Designing a minibinder against a CesD/SycD/LcrH family chaperone

A tyrosine, with its broad ring and polar tip, stands out on the mostly helical surface considered here. Its neighbors include leucines, a phenylalanine, an arginine and an aspartate. The target is a CesD/SycD/LcrH family type III secretion system chaperone from Burkholderiaceae, possibly a single domain of the protein.

Target sequence: MDGRDLAGVYAYACQLFDANDYAGAQRFYQLLALLAPAQGDYWVALGLTCQRLSEHDDALACFERAASLCGDDPCLAYYSGLSHQLSGAPARAQAAFRAALARCAGRPEYQALAASVQRQVEPGLPRRPTPTETPR

Starting binder, 65 residues long: MEERRERYKQIKRLLFDLLEDLERAFFEPDDPPDPGFLRMIKEVIVQLKRLLRRIEEEMREEEEE

Folding the sequences together gives this model.
């Protein structure tokens, strides 16, 4: 496969996505992922498209494949959290958002992402339970 | 072999479906045609046809065994 051939197809798929033709974009991103399965960008694009189509199981599988190729990118954990949230799995969404925040730590380039993810994270556990231990 | 042949069949089916949709979009545009968008569609059609010929040739060579 010539990289130039795929670049044009990718550009067209992105234009469909930007025009909100997610079903059309999905099919081109799927072709790209089949032709170049080691290119993490294609899996990210496919996953985001599935997410827009409310196909969250497929979106999560795509983000997981992208993570195996691209390491610990905080964006992938964030995208997974969004799919969990939108598919009615709030505990998994919170775990994924907290993982995304952890991956942002110490990385100034992710400060804007961290702020956005922080707004999704539920407050911590309620304050302490225990009254005084020893009565007088 | 069977896994590779099945992958090629999947790619070929997808290429046929996408080419059909692209040619419809090129010849039956919805709103006033955007010449830049039509040129982009035409270029993608050319690229997908090139890919399809390559896949068909590779499948033909594999079947000669």
């Amino acid at each position: 496969m010539d990289g130039r051939d795929l670049a044009g197809v990718y550009a067209y798929a992105c234009q469909l996505f930007d025009a909100n033709d997610y079903a059309g974009a999905q099919r081109f991103y799927q072709l790209l992922a089949l032709l170049a399965p080691a290119q993490g960008d294609y899996w990210v694009a496919l996953g985001l498209t599935c997410q827009r189509l409310s196909e969250h199981d497929d979106a999560l599988a795509c983000f997981e494949r992208a993570a195996s190729l691209c390491g610990d990118d905080p964006c992938l954990a964030y995208y997974s959290g969004l799919s969990h949230q939108l598919s009615g799995a709030p505990a998994r969404a919170q775990a994924a958002f907290r993982a995304a925040l952890a991956r942002c730590a110490g990385r100034p380039e992710y400060q804007a992402l961290a702020a956005s993810v922080q707004r999704q994270v539920e407050p911590g556990l309620p304050r302490r339970p225990t009254p005084t231990e020893t009565p007088r | 072999m069977e896994e590779r042949r099945e992958r090629y069949k999947q790619i070929k089916r997808l290429l046929f479906d996408l080419l059909e949709d692209l040619e419809r979009a090129f010849f039956e545009p919805d709103d006033p045609p955007d010449p830049g968008f039509l040129r982009m569609i035409k270029e993608v059609i050319v690229q997908l046809k090139r890919l399809l010929r390559r896949i068909e040739e590779e499948m033909r060579e594999e079947e000669e065994e």

All structures and effects on binding described here are computed, and none has been tested by experiment.

The binder meets the target with two helices. The first lays Ile11, Leu14, Leu15 and Leu18 along the target's stretch from Arg27 to Leu35. The second runs from the target's Tyr12 to its Met1. Each variant is made from the current lead, the best design so far, and compared with it.

Q: What happens when the starting binder receives Leu18Lys and Phe37Gln?

A: The variant ranks far worse and is dropped. Leu18, in the first helix, rests on the target's Arg27, Phe28 and Leu31, while Phe37, in the second, rests on the target's Tyr12. After the swaps, the binder cannot be placed reliably. A positive charge beside an arginine and greasy side chains is plausibly costly, as is losing an aromatic partner for the tyrosine, but the effects cannot be separated.

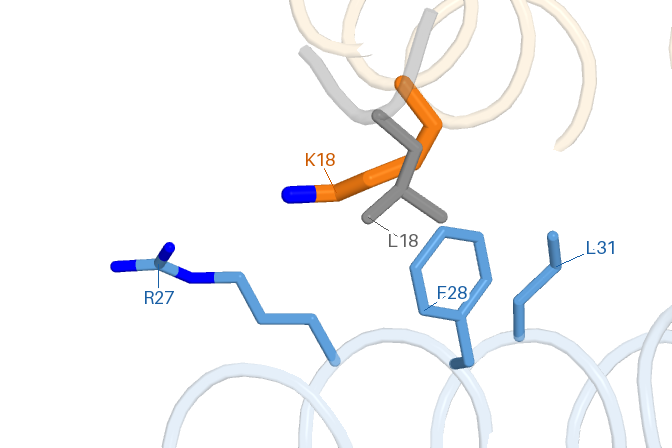
Leu18Lys is shown beside the target's Arg27, Phe28 and Leu31, with the old side chain gray, the new one orange and target residues blue. Dashes in these pictures mark polar contacts in a single prediction; the discussion ignores those that don't recur across predictions.

Q: How does Leu18Phe fare by itself?

A: It is far inferior by the score, so Leu18 stays. Phenylalanine is hydrophobic like leucine, yet the packing against the target's Arg27, Phe28 and Leu31 gives way to an uncertain binding position. Shape probably matters here as well as greasiness, with a rigid ring fitting poorly where a branched side chain sat.

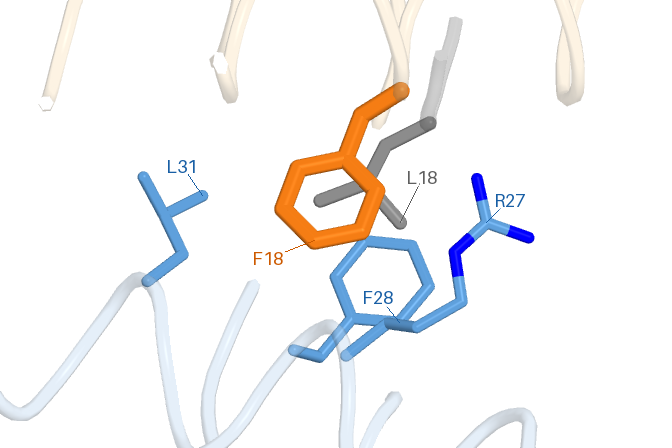
Leu18Phe appears with the target's Arg27, Phe28 and Leu31.

Q: What does Met40Thr do in the second helix?

A: It ranks better and becomes the current lead. The binder's methionine reached across the target's Ala11, Tyr12 and Gln15, whereas threonine touches only Tyr12. Fewer contacts do not explain a gain, though a short, partly polar side chain may sit beside the tyrosine more easily than a long, flexible one.

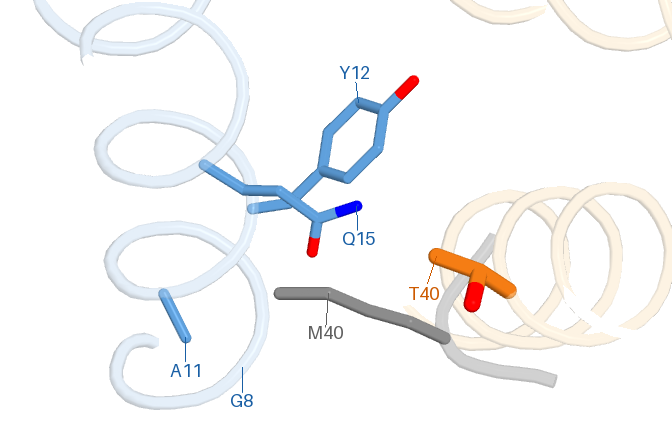
Met40Thr is drawn with the target's Gly8, Ala11, Tyr12 and Gln15.

Q: With Thr40 in place, what is the effect of Asp17Glu?

A: The swap is predicted to be harmless but no help, and it is not kept. Asp17, in the binder's first helix, only grazes the target's Arg27, and the longer glutamate finds no lasting partner. The binder's Leu22 picks up contact with the target's Tyr12, to no evident benefit. An acid near an arginine does not guarantee a salt bridge.

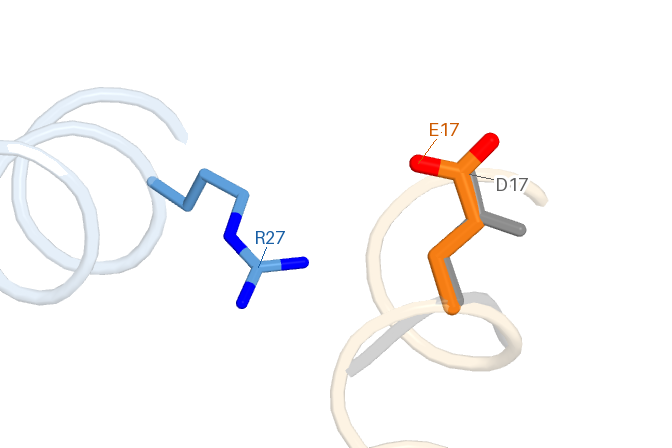
Asp17Glu is shown near the target's Arg27.

Q: How does the design respond to Gln47Leu?

A: This variant is expected to be a stronger binder and takes over as the current lead. Gln47, in the second helix, hardly reached the target's Val9, but leucine settles against the target's Asp5 and Gly8. Glycine has no side chain, so it likely leaves a shallow hollow that a nonpolar group can cover. Nearby, the binder's Leu51 trades contact with the target's Leu6 for contact with Asp5.

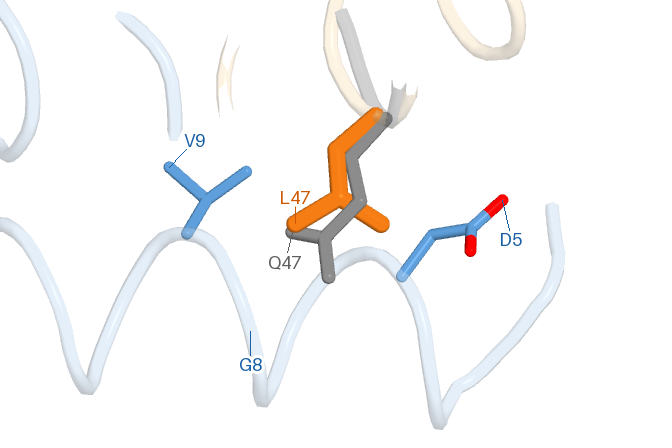
Gln47Leu appears beside the target's Asp5, Gly8 and Val9.

Q: What comes of reversing a charge with Glu57Lys?

A: The ranking is essentially unchanged, and Glu57 remains. Neither side chain at this position, late in the binder's second helix, keeps in touch with the target, which probably explains why the charge matters so little.

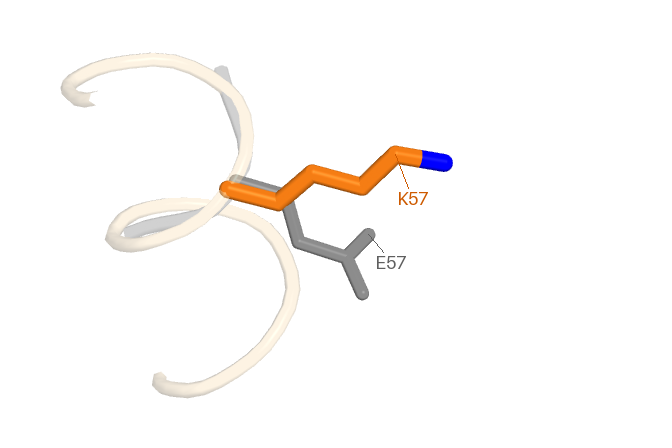
Glu57Lys is shown with no target residue close enough to draw.

Q: What about Ile41Tyr, also in the second helix?

A: The swap is predicted to be harmful and is discarded. The binder's isoleucine packs against the target's Tyr12, while the new tyrosine only brushes it. Aromatic rings can stack, but only at a suitable distance and angle, which this position apparently does not offer.

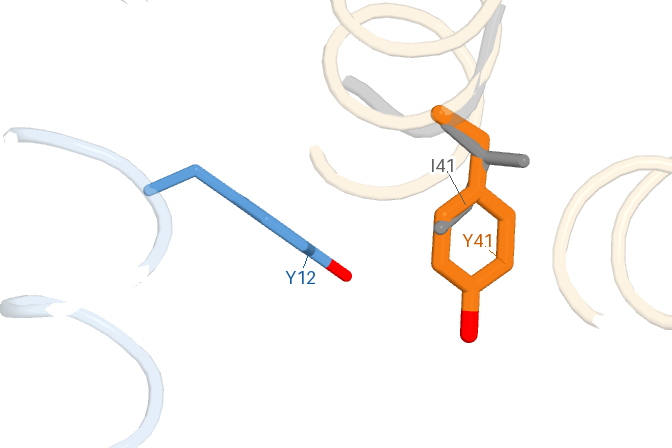
Ile41Tyr is drawn next to the target's Tyr12.

Q: Where does Leu14Phe leave the design?

A: It ranks worse, so the current lead keeps Leu14. This first-helix leucine lies on the target's Gln30 and Leu31. Phenylalanine retains those contacts and also reaches the target's Arg27 and Leu34, so lost contact cannot be the reason. The ring may crowd its surroundings, and touching more of the target need not mean fitting it better.

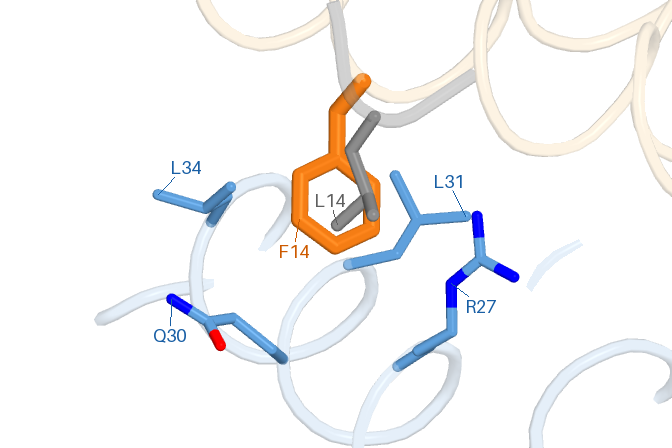
Leu14Phe appears among the target's Arg27, Gln30, Leu31 and Leu34.

Q: How do Ile11Phe, Val44Pro and Leu47Phe fare together?

A: The variant is far inferior by the score and is set aside. In the current lead, Ile11 meets the target's Leu34 and Leu35, Val44 meets its Tyr12 and Phe28, and Leu47 covers its Asp5 and Gly8. The variant has no dependable docked arrangement. Proline lacks the backbone hydrogen that a helix needs, and either new ring could be too bulky, but no single swap can be blamed.

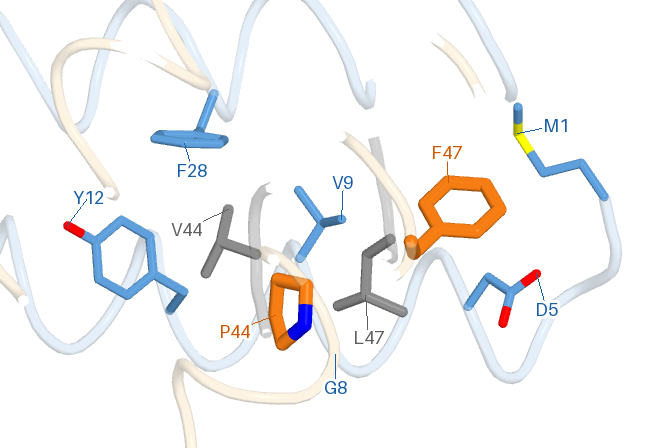
Leu47Phe and Val44Pro are shown with the target's Met1, Asp5, Gly8, Val9, Tyr12 and Phe28.

Q: What follows from Val44Lys, Arg50His and Ile55Asp, all in the second helix?

A: The combination ranks far worse, and none of it is kept. Before the swaps, the binder's Val44 sits against the target's aromatic Tyr12 and Phe28, Arg50 forms a salt bridge with the target's Asp5, and Ile55 lies on its Met1 and Leu35. Afterward, the binder's position is unresolved. Charges now replace nonpolar packing residues, and histidine, short and mostly neutral, is a poor substitute in a salt bridge. Any of these could contribute.

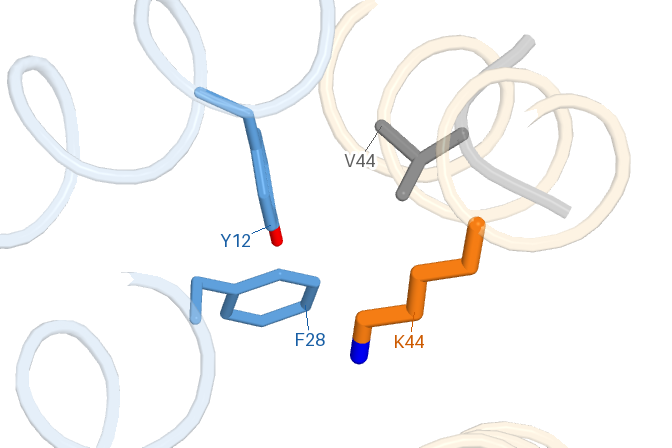
Val44Lys is shown by the target's Tyr12 and Phe28, with the variant laid onto the earlier design's pose.

Q: What is the result of combining Arg5Met, Leu51Ile and Ile55Val?

A: The variant is superior by the score, and all three swaps enter the current lead. Binder position 5, in the first helix, stays clear of the target with either side chain. In the second helix, Ile51 keeps the leucine's contacts with the target's Met1 and Asp5 and adds Leu35, while Val55 largely withdraws from Met1 and Leu35. The binder's Leu47 also gains the target's Val9. This end of the helix may be seated better, though the credit belongs to the set.

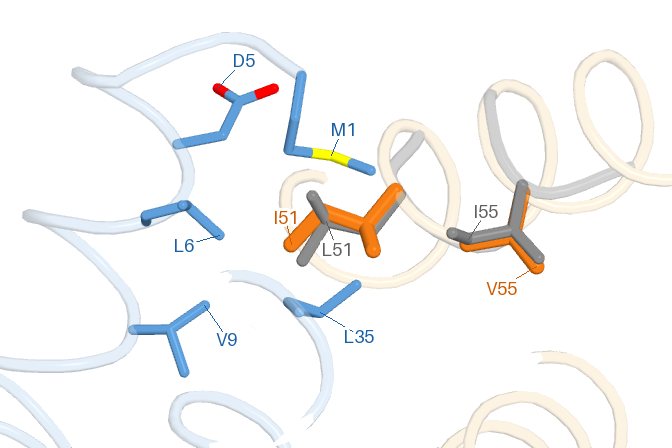
Leu51Ile and Ile55Val appear with the target's Met1, Asp5, Leu6, Val9 and Leu35.

Q: How do Leu15Trp and Glu58Met affect the design?

A: A weaker binder is predicted, and the pair is rejected. Leu15, in the first helix, packs on the target's Leu31, a contact that tryptophan fails to hold. Late in the second helix, Met58 loses the glutamate's faint touch on the target's Met1. Elsewhere, the binder's Leu14 gains the target's Arg27, and its Leu22 gains Tyr12. The lost leucine pairing seems the likelier cost, although it is not tested alone.

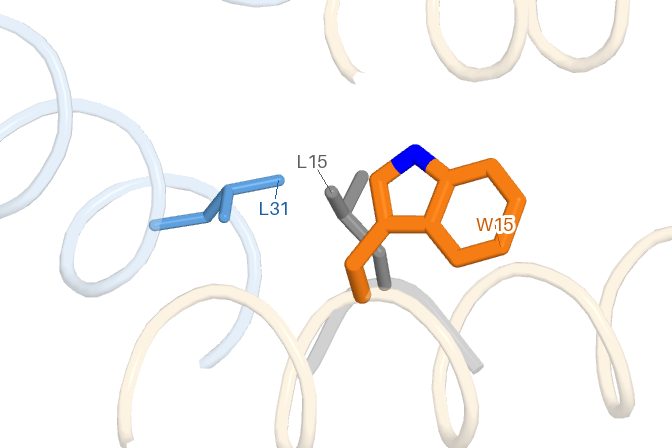
Leu15Trp is drawn beside the target's Leu31.

Q: What happens with Leu22Thr and Ile51Val?

A: The variant ranks far worse, leaving the current lead in place. In the first helix, Leu22 packs on the target's Phe28, which threonine scarcely reaches. Val51 keeps the target's Met1 and Leu35 but lets go of Asp5. The binder's Leu47 also loses the target's Val9, although its Leu48 gains Phe28. Shortening side chains on both helices plausibly loosens the fit, with each swap's share unknown.

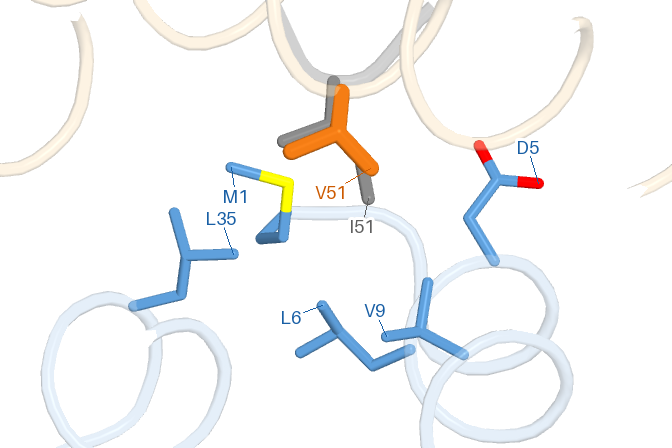
Ile51Val is shown with the target's Met1, Asp5, Leu6, Val9 and Leu35.

Q: What does Glu28Asp do in the binder's connecting loop?

A: It ranks about level with the current lead and is not adopted. Neither acid makes steady contact with the target, so shortening the side chain while keeping its charge presumably leaves the interface alone.

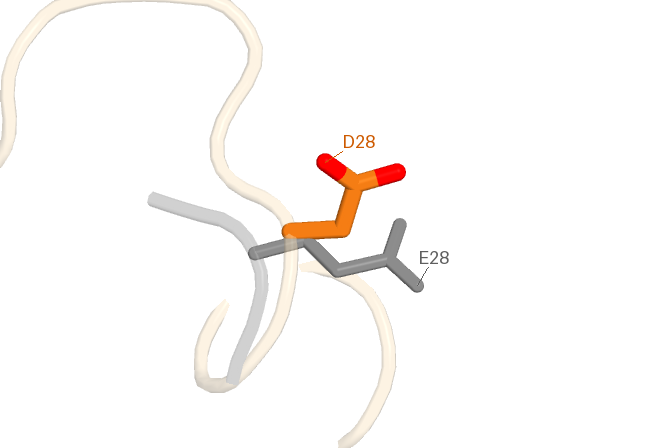
Glu28Asp appears with no target residue near enough to be drawn.

Q: How does the combination of Arg7Lys, Leu15Met and Ile51His perform?

A: It is far inferior by the score and goes no further. In the current lead, the first helix's Arg7 hydrogen-bonds to the backbone of the target's Leu34, Leu15 rests on the target's Leu31, and Ile51 nestles among its Met1, Asp5 and Leu35. The variant yields no trustworthy placement. A polar ring at the largely greasy position 51 is a reasonable suspect, but the other swaps may contribute.

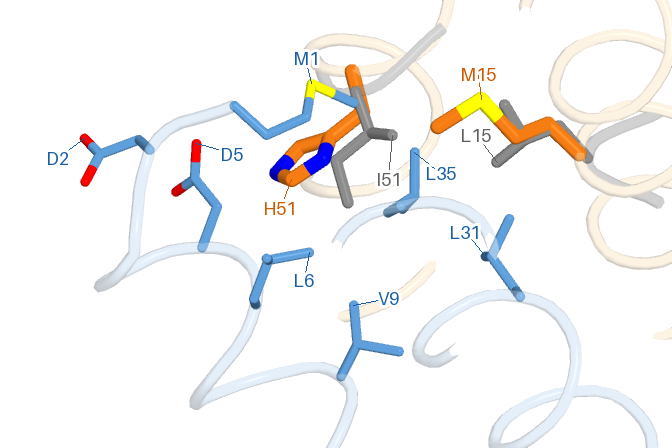
Ile51His and Leu15Met are drawn with the target's Met1, Asp2, Asp5, Leu6, Val9, Leu31 and Leu35.

Q: What happens when Arg7Lys is paired with Phe27Ala?

A: The pair is predicted to be helpful and gives the new current lead. Lys7 preserves the hydrogen bond to the backbone of the target's Leu34 and also packs against that residue. Binder position 27, in the first helix, has no stable target contact as either phenylalanine or alanine, so any effect there is probably indirect. Neither swap can claim the gain alone, but lysine is evidently acceptable at position 7, which suggests that the preceding variant suffered from its other swaps.

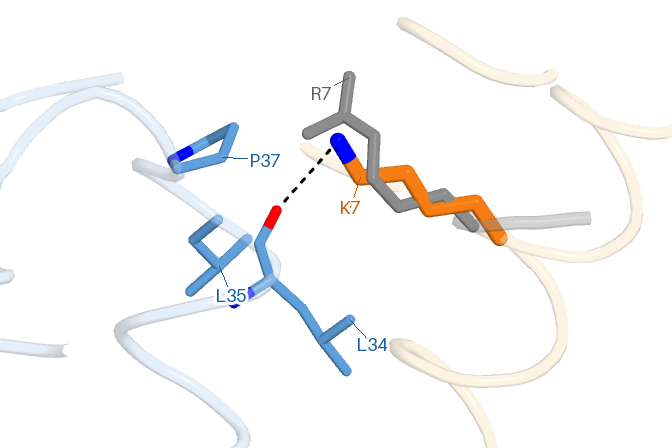
Arg7Lys is shown near the target's Leu34, Leu35 and Pro37.

That variant is the best design overall. It carries Arg5Met, Arg7Lys, Phe27Ala, Met40Thr, Gln47Leu, Leu51Ile and Ile55Val, ranks far better than the starting binder, and has a confidently modeled interface.

Final binder sequence: MEERMEKYKQIKRLLFDLLEDLERAFAEPDDPPDPGFLRTIKEVIVLLKRILRRVEEEMREEEEE

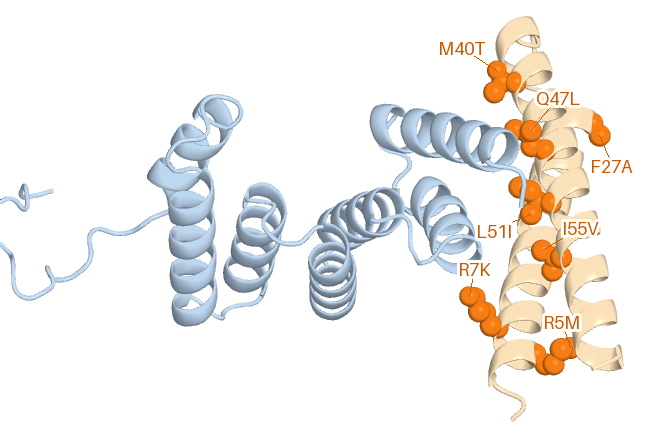
The whole final complex shows the target in pale blue, the binder in pale orange and the side chains that differ from the start as orange spheres.

The predictions favor a binder that presents medium-sized aliphatic side chains from both helices. On the first, Ile11, Leu14, Leu15, Leu18 and Leu22 cover the target's hydrophobic strip of Phe28, Leu31, Leu34 and Leu35. On the second, compact Thr40 and Val44 meet the target's Tyr12, Leu48 joins in on Phe28, Leu47 covers Gly8 and Val9, and Ile51 fits against Met1, Asp5 and Leu35. Polar anchors complete the modeled interface: the binder's Asp21 pairs with the target's Arg27, Arg50 pairs with Asp5, and Lys7 bonds to the backbone of Leu34.

The clearest predicted penalty is for aromatic rings at binder positions 14, 18 and 41, each tried alone. Combined swaps argue more tentatively against bulky rings at 11, 15 and 47, charges at 18, 44 and 55, proline at 44, histidine at 50 or 51, and shorter side chains at 22 and 51. The swaps tried at 17, 28 and 57 make little difference. Overall, the predictions favor side chains sized to their places over those that merely reach more of the target.